The target is a universal stress protein from Halobacteria, or possibly one domain of it. The site considered here spans several loops and neighbouring helices, with a mixture of aromatic, polar and charged side chains.

Target sequence: MDCILVAVDDSPEARNALDYALEQFPDATIRVIHVPEFTSGSFDMDAEATVTEQAEQQAADVLEHARELAAERGRPIETEVVFGHPAKATLAYADDNDIEQIVVGSRGQGGMKRILLGSVAETIMRRADCPVTVVR

The binder is a helical minibinder of 71 residues, starting from this sequence: GLSPEEREALREIIEDIEHARYLSIIRLMQVYRRIRERRARGEPPRESDLRMIEDLVRLIRALEARIAALQ

This is the structural model for those sequences.
Amino acid sequence: MDCILVAVDDSPEARNALDYALEQFPDATIRVIHVPEFTSGSFDMDAEATVTEQAEQQAADVLEHARELAAERGRPIETEVVFGHPAKATLAYADDNDIEQIVVGSRGQGGMKRILLGSVAETIMRRADCPVTVVR
Amino acid sequence: GLSPEEREALREIIEDIEHARYLSIIRLMQVYRRIRERRARGEPPRESDLRMIEDLVRLIRALEARIAALQ
């Protein structure tokens, strides 16, 4: 049974990527991961230690949207939150789980429309040891 | 302009800095997890953990600035 990895966030391109994977690989196991992105601004030096709770809640929302999309197509998916750099975490996950193909959106959340390929997708394409499909 | 070799070298430098930033974020998430666990037991954050948050946020901010300067 083929195992296909889809890396998602709340972007339209990520939803298109998941939709593409569900349609193109009807017999595969679909694994969906979300890698939360952080900046120094994510951590308030004066705030309570709530960042992990916020990240988990945001990731649950992202993955619930993915589960809803899959449910609309009658497909089960496996979901997981992975921490780290989005590109590196996705690549490591793929290696660790014998993923046969990675499917990602061309841009992530906040990607500018004039940029055809975001840096995460580009890095995944350049460094993956398996086929990568980039979906607009 | 940059040669292909120079462009690749710059990309590698940026990736190394990004790697350091991501490791710092992972350490920071571990500190936040410890604080959350103590709060669930009714215990206040450790002072050492609060200082570690300060130090890691400053490091992450510095690494972000270096990445921005190289792009």
């Amino acid at each position: 049974m083929d195992c296909i990895l889809v890396a998602v966030d709340d972007s339209p391109e990520a939803r298109n990527a998941l939709d593409y994977a569900l349609e193109q690989f009807p017999d595969a196991t679909i694994r969906v991961i979300h890698v939360p992105e952080f900046t120094s601004g994510s951590f308030d030096m004066d705030a309570e230690a709530t960042v992990t709770e916020q990240a988990e809640q945001q990731a649950a929302d992202v993955l619930e949207h993915a589960r809803e999309l899959a449910a609309e197509r009658g497909r089960p998916i496996e979901t997981e939150v992975v921490f780290g750099h989005p590109a590196k975490a996705t690549l490591a996950y793929a290696d660790d789980n014998d993923i046969e193909q990675i499917v990602v959106g061309s841009r992530g959340q906040g990607g500018m429309k004039r940029i055809l390929l975001g840096s995460v997708a580009e890095t995944i394409m350049r460094r993956a040891d398996c086929p990568v499909t980039v979906v607009r | 302009g940059l040669s292909p070799e120079e462009r690749e070298a710059l990309r590698e430098i940026i990736e190394d800095i990004e790697h350091a930033r991501y490791l710092s974020i992972i350490r920071l998430m571990q500190v936040y997890r410890r604080i959350r666990e103590r709060r669930a037991r009714g215990e206040p954050p450790r002072e050492s953990d609060l200082r570690m948050i300060e130090d890691l946020v400053r490091l992450i901010r510095a690494l972000e600035a270096r990445i921005a300067a190289l792009q």

All structures and shifts in binding described here come from computation, not experiment. Each round makes changes to the best binder so far, called the reference, and is compared with it. The first reference is the starting design, which has no reliable placement on the target.

## Round 1

What happens on changing Tyr22 to Phe in helix 1 and Arg58 to Lys in helix 2?

Prediction: A weaker binder is expected. These conservative changes remove a hydroxyl and preserve a positive charge, and the binder's position stays uncertain. Neither is kept.

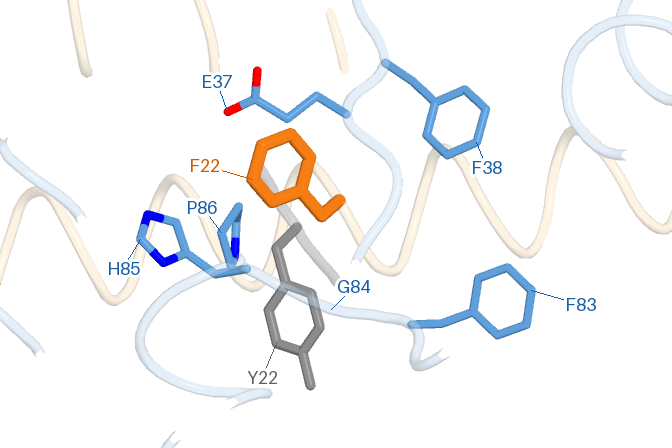
Tyr22 to Phe with target Glu37, Phe38 and Phe83 to Pro86; close-ups show old side chains in gray, new ones in orange and target residues in blue. Only one of the repeated predictions is pictured each time, with dashes for its possible hydrogen bonds; the text follows the consensus of the predictions, so the two can differ.

## Round 2

What about Arg21 to Phe with Tyr22 to Glu, side by side in helix 1?

Prediction: This pair is expected to weaken binding and is dropped. The aromatic ring moves one position along and an acid replaces a base, but without a dependable pose, contacts cannot explain the result.

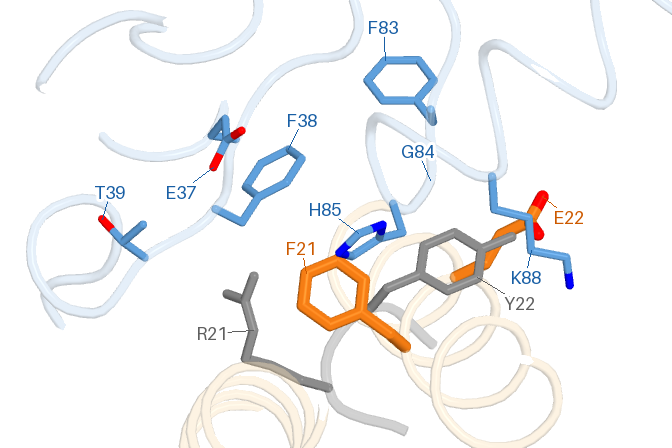
Arg21 to Phe and Tyr22 to Glu with target Glu37, Phe38, Thr39 and His85.

## Round 3

How do Glu18 to Asp and Ile25 to Glu, both in helix 1, fare?

Prediction: The variant is expected to be a weaker binder. One acid is shortened and a hydrophobic side chain becomes charged. Placement remains unresolved, and the reference stands.

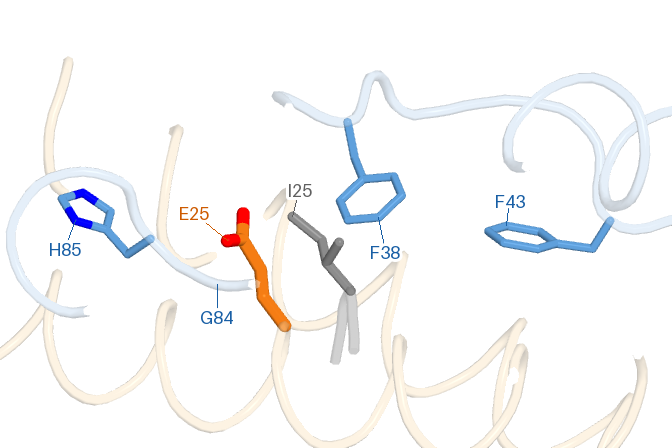
Ile25 to Glu with target Phe38, Phe43, Gly84 and His85.

## Round 4

What follows from Glu15 to Met and Tyr22 to Asp?

Prediction: Expect weaker binding. Helix 1 gains a flexible hydrophobic side chain and gives up a ring, still without settling on the target. The pair is set aside.

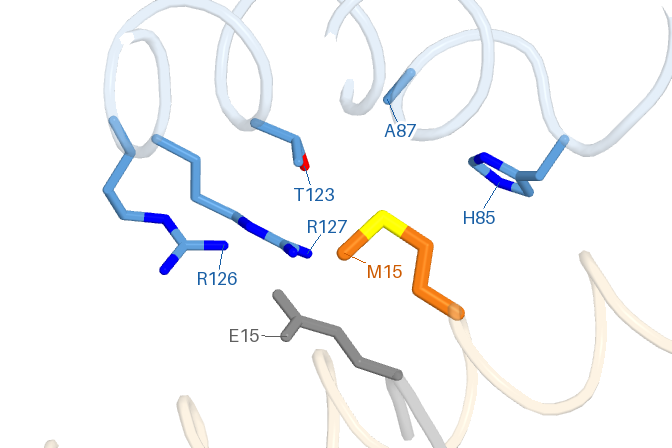
Glu15 to Met with target His85, Thr123, Arg126 and Arg127.

## Round 5

What if Glu8 to Asp, early in helix 1, accompanies Tyr22 to Phe?

Prediction: Again the expectation is a weaker binder. Both changes largely preserve the chemistry, and no trustworthy interface emerges to interpret. Neither carries forward.

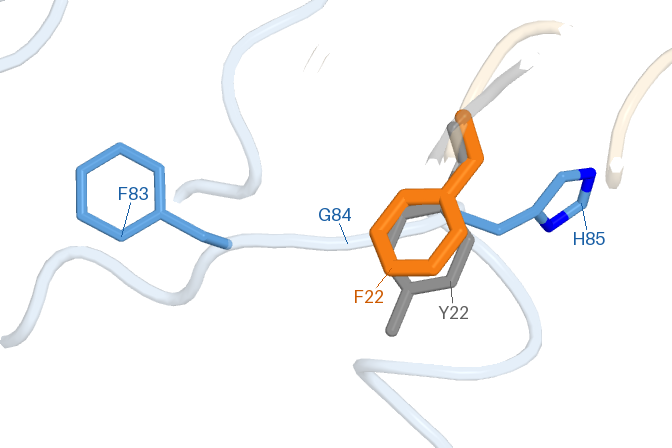
Tyr22 to Phe with target Phe83, Gly84 and His85.

## Round 6

What is the effect of Tyr22 to Arg with Glu64 to Arg, in helix 2?

Prediction: Binding is expected to weaken. The added positive charge might seem to suit this acidic target, yet the pose is still uncertain. The starting design remains the reference.

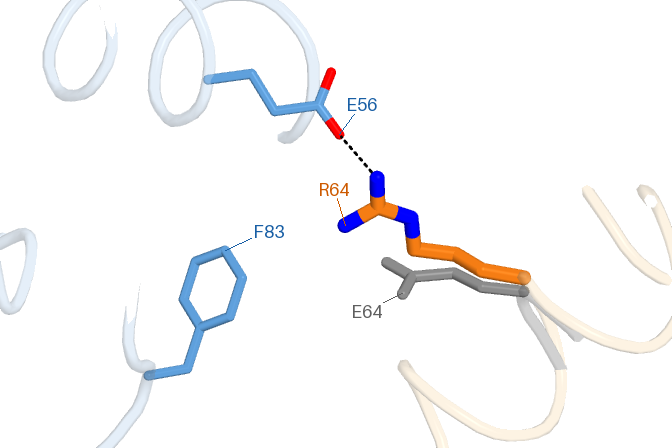
Glu64 to Arg with target Glu56 and Phe83, the old binder overlaid on the new pose.

## Round 7

What comes of Ile26 to Gly in helix 1 and Val57 to Lys in helix 2?

Prediction: This design is expected to be a much stronger binder and becomes the reference. It now has a well-defined pose. Gly26 just grazes target Phe83, while Lys57 lies against target Met45 and Glu48, forming a salt bridge with the latter.

Removing the branched side chain may let helix 1 approach closely, and lysine offers both a hydrocarbon stem for packing and a complementary charge. Their separate contributions are unknown.

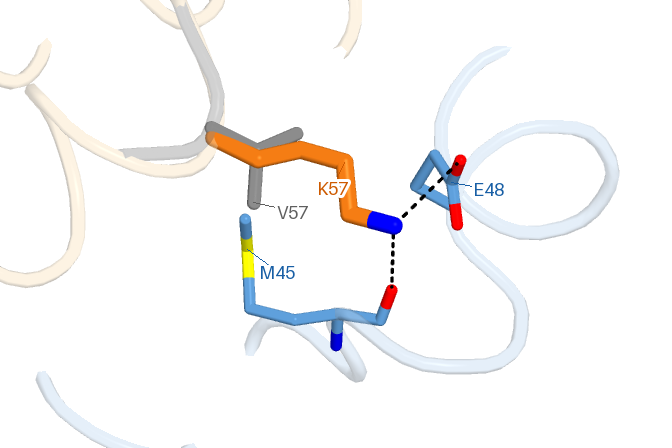
Val57 to Lys with target Met45 and Glu48, the old binder overlaid on the new pose.

## Round 8

How does the binder respond to Tyr22 to Asp and Gly26 to His?

Prediction: A much weaker binder is expected, so both are discarded. Tyr22 rests against target Glu37, Phe38 and Gly84 to Pro86, and hydrogen-bonds to the Phe38 backbone. Asp22 retains only packing with Phe38 and Gly84.

His26 presses on target Phe83, but binder His19, Leu23 and Leu28 lose contacts while Glu8, Glu12 and Glu18 gain some. Losing the broad ring and filling the gap at 26 may shift the helix.

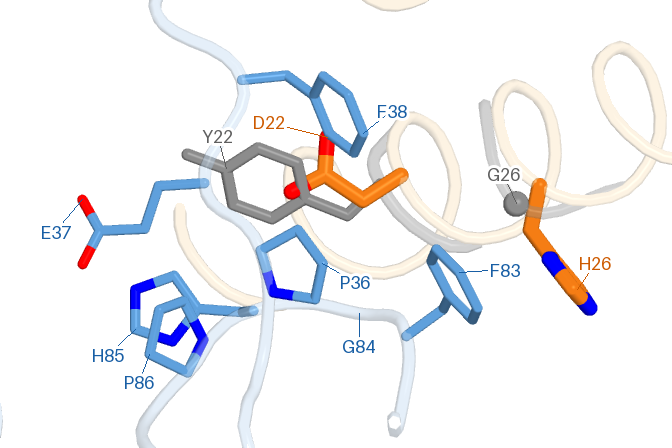
Tyr22 to Asp and Gly26 to His with target Glu37, Phe38 and Phe83 to Pro86.

## Round 9

What about Glu15 to Met together with Leu28 to Phe, both in helix 1?

Prediction: The pair is expected to give a stronger binder, the new reference. Met15 keeps contact with target His85 and Lys88 and adds Thr123, giving up the salt bridge to Arg127. Phe28 still meets target Phe43 and Glu48, exchanging Thr52 for Met45.

Elsewhere, binder Met29 reaches target Phe43, and binder Arg61 pairs with target Asp46. Binder Tyr32 gains packing on target Thr52 but loses a hydrogen bond to Glu48. Better hydrophobic packing plausibly outweighs the polar losses. Met15 also appears in round 4, so its value may depend on its companions.

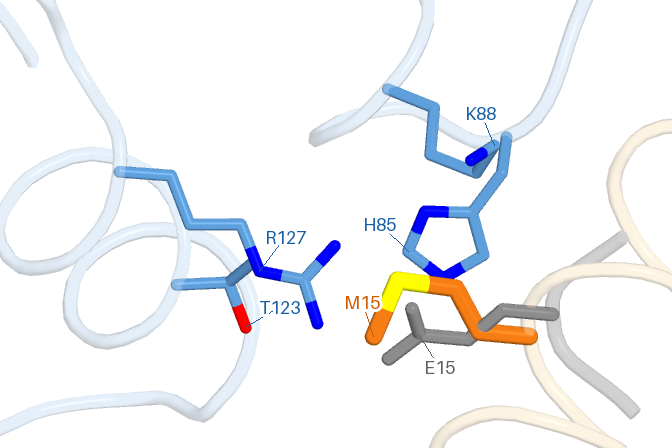
Glu15 to Met with target His85, Lys88, Thr123 and Arg127.

## Round 10

Where do Met15 to Gln and Glu64 to Phe lead?

Prediction: They are expected to make a far weaker binder, with no dependable pose, and are dropped. In the reference, Met15 packs against target His85, Lys88 and Thr123, while Glu64 touches target Ser40 and hydrogen-bonds to the Gly41 backbone. Glutamine is more polar than methionine, and phenylalanine's ring cannot make that bond; either could matter.

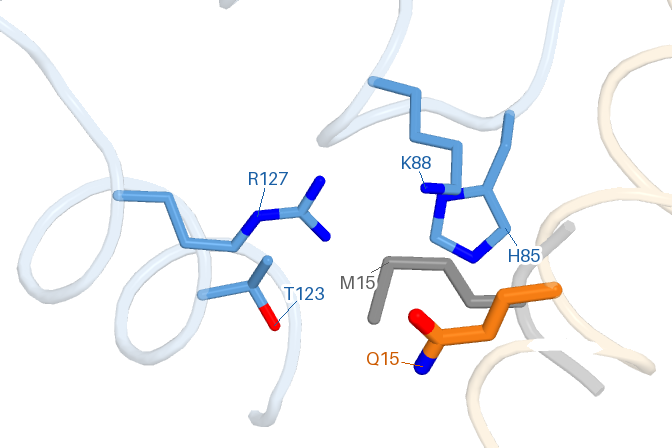
Met15 to Gln with target His85, Lys88, Thr123 and Arg127.

## Round 11

What do Gly26 to Arg and Tyr32 to Glu do to helix 1?

Prediction: Weaker binding is expected, and the reference holds. Arg26 leans on target Phe83 as binder Leu23 leaves target Gly84. Tyr32 covers target Glu48, Ala49 and Thr52, whereas Glu32 reaches only Ala49. Crowding at 26, lost ring packing and an acid near target Glu48 are all possible costs.

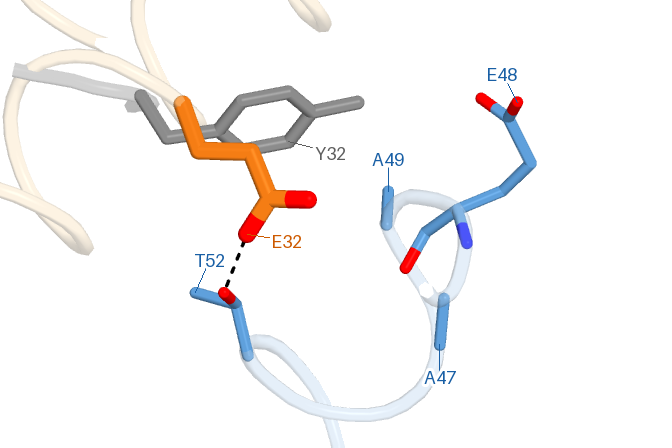
Tyr32 to Glu with target Ala47, Glu48, Ala49 and Thr52.

## Round 12

How do Glu18 to Lys and Met29 to His compare with the reference?

Prediction: The variant is expected to bind much more weakly and is not kept. Position 18 only brushes target His85 either way. His29 retains target Thr52, Ala55 and Phe83, trades Phe43 for Val51, and hydrogen-bonds to Thr52.

Binder Arg21 gains a bond to the target Thr39 backbone, while binder Glu64 loses target Ser40 and Gly41. The largely hydrophobic patch around 29 probably suits methionine better than a polar ring.

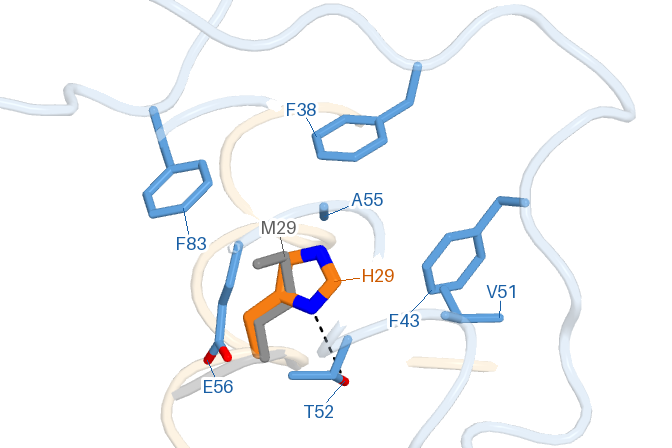
Met29 to His with target Phe43, Val51, Thr52, Ala55 and Phe83.

## Round 13

What if Glu12 to Trp in helix 1 joins Lys57 to Phe?

Prediction: The result is expected to be a weaker binder, so neither stays. Trp12 packs against target Lys88, Thr123 and Arg127 but forfeits the Arg127 salt bridge. Phe57 touches target Asp44, Met45 and Glu48, without lysine's charge pairing to Asp46 and Glu48. Binder Met29, Ile60 and Arg61 also lose packing. Rings seem poor substitutes for complementary charges here.

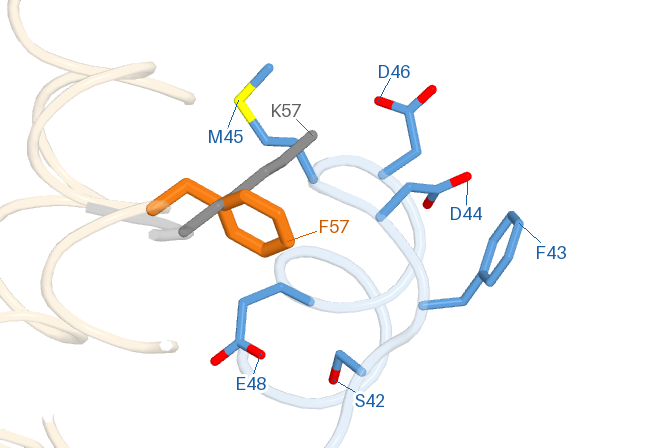
Lys57 to Phe with target Asp44, Met45, Asp46 and Glu48.

## Round 14

What happens with Gly26 to Ala and Ile60 to Leu, in helix 2?

Prediction: Binding is expected to be weaker, and the reference is retained. Ala26 makes fuller contact with target Phe83, Leu60 meets target Met45 as isoleucine does, and binder Glu64 leaves target Ser40. These contacts explain little. Even a methyl group at 26 may be too much, though Leu60 could be responsible.

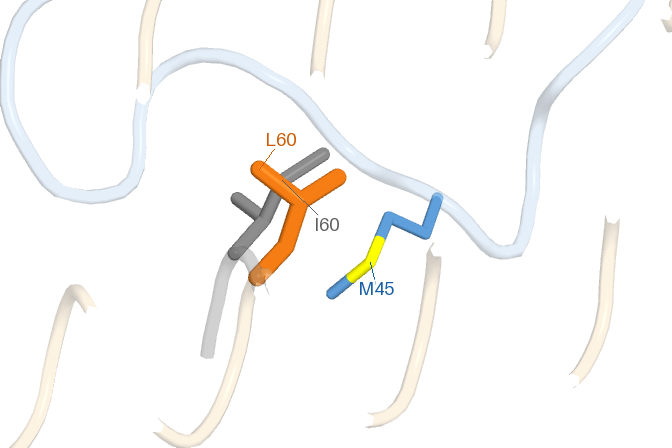
Ile60 to Leu with target Met45.

## Round 15

What follows from His19 to Lys and Arg21 to Gln in helix 1?

Prediction: Expect a far weaker binder whose placement becomes uncertain; both changes are dropped. In the reference, His19 nestles against target Gly84, His85 and Lys88 and hydrogen-bonds to the His85 backbone. Arg21 bonds to the target Phe38 backbone and touches Ser40. These bonds may hold the helix in register, and Lys19 could also repel target Lys88.

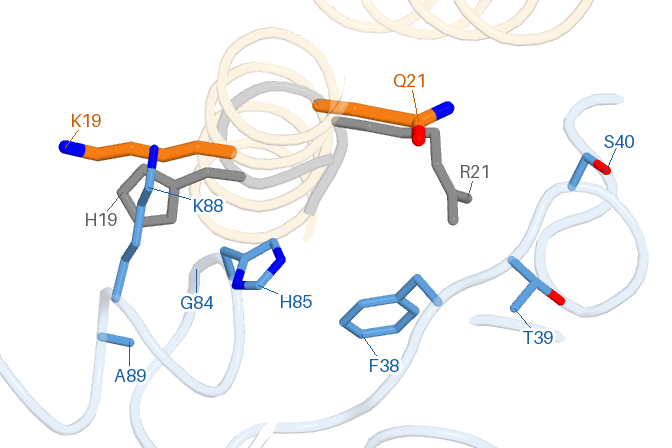
His19 to Lys and Arg21 to Gln with target Phe38, Ser40, Gly84, His85 and Lys88.

## Round 16

How do Glu12 to Asp and Glu18 to Gln fare?

Prediction: A stronger binder is expected, and it becomes the reference. Asp12 preserves the salt bridge to target Arg127, and Gln18, like glutamate, just skims target His85. Binder Glu64 actually loses target Ser40 and Gly41, so the contacts do not account for the gain. One less negative charge might help against an acidic target.

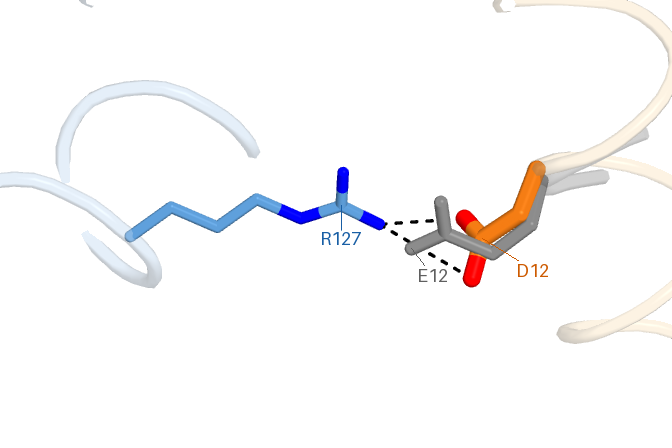
Glu12 to Asp with target Arg127.

## Round 17

What about Met15 to His with Gln18 to Asn?

Prediction: This variant is expected to be a much weaker binder and is set aside. His15 only grazes target His85 and Lys88 and misses Thr123, while the shorter Asn18 has no consistent contact. Binder Asp12 also loses its salt bridge to target Arg127, suggesting that this end of helix 1 loosens.

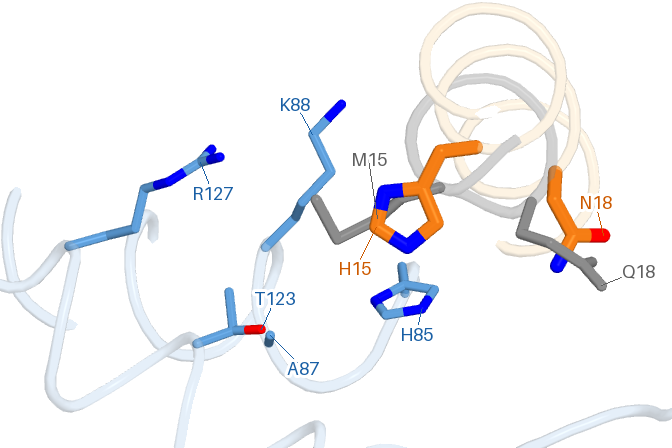
Met15 to His and Gln18 to Asn with target His85, Lys88, Thr123 and Arg127.

## Round 18

What comes of Ile25 to Phe and Lys57 to Glu?

Prediction: Much weaker binding is expected, leaving the reference unchanged. Phe25 meets target Phe38 and Phe43, as isoleucine does. Glu57 keeps a hydrogen bond to the target Met45 backbone and touches Asp44, but loses the Met45 and Glu48 packing and the Glu48 salt bridge.

Binder Met29 leaves target Phe43, binder Tyr32 shifts from target Glu48 to Met45, and binder Glu54 moves away from Glu48. Charge reversal beside an acidic patch is the likeliest cost, though the bulkier Phe25 may contribute.

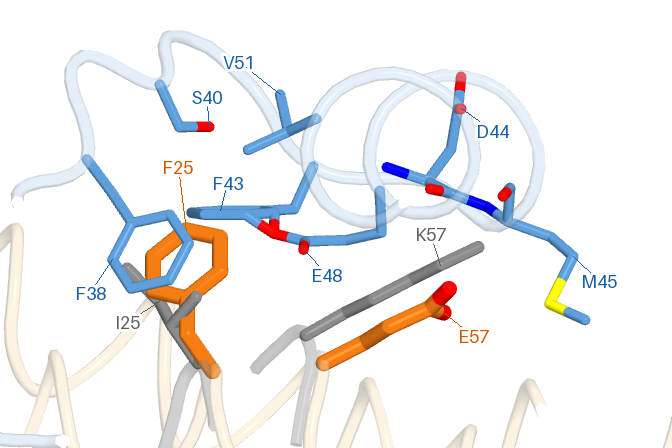
Ile25 to Phe and Lys57 to Glu with target Phe38, Phe43, Asp44, Met45 and Glu48.

## What this target wants

The best design overall comes from round 16 and carries Asp12, Met15, Gln18, Gly26, Phe28 and Lys57. It has a well-defined modelled interface and is expected to be a much stronger binder than the starting design.

Final sequence: GLSPEEREALRDIIMDIQHARYLSIGRFMQVYRRIRERRARGEPPRESDLRMIEDLKRLIRALEARIAALQ

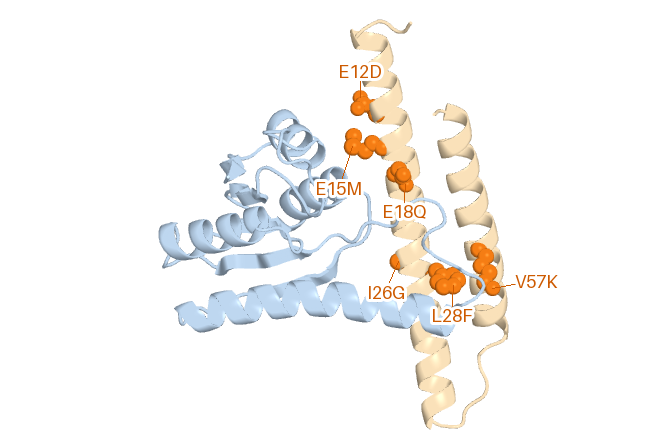
The final complex, with the target in pale blue, the binder in pale orange and side chains that differ from the start as orange spheres.

The predictions favor a hydrophobic face on helix 1. Binder Tyr22 spans the target loops around Phe38 and His85, Met15 reaches target Thr123, and binder Ile25, Phe28 and Met29 gather around target Phe43. Binder Tyr32 lies along the target helix at Ala49 and Thr52. Glycine is favored at 26, beside target Phe83, and binder His19 and Arg21 supply hydrogen bonds to the target backbone.

Around this core, the predictions favor matched charges. Binder Glu8, Asp12 and Asp16 pair with target Arg126, Arg127 and Lys88, respectively, and binder Arg33 and Arg36 with target Glu56. On helix 2, Lys57 and Arg61 pair with target Glu48 and Asp46 and join Ile60 in packing on target Met45. Binder Glu54 remains close to target Glu48, a possible repulsion.

The predictions disfavor adding a side chain at 26, replacing Tyr22 or Tyr32 with acids, putting polar residues in place of Met15 or Met29, and giving up His19, Arg21 or the charges at 12 and 57. Because every round pairs its changes, each single-position preference remains an inference.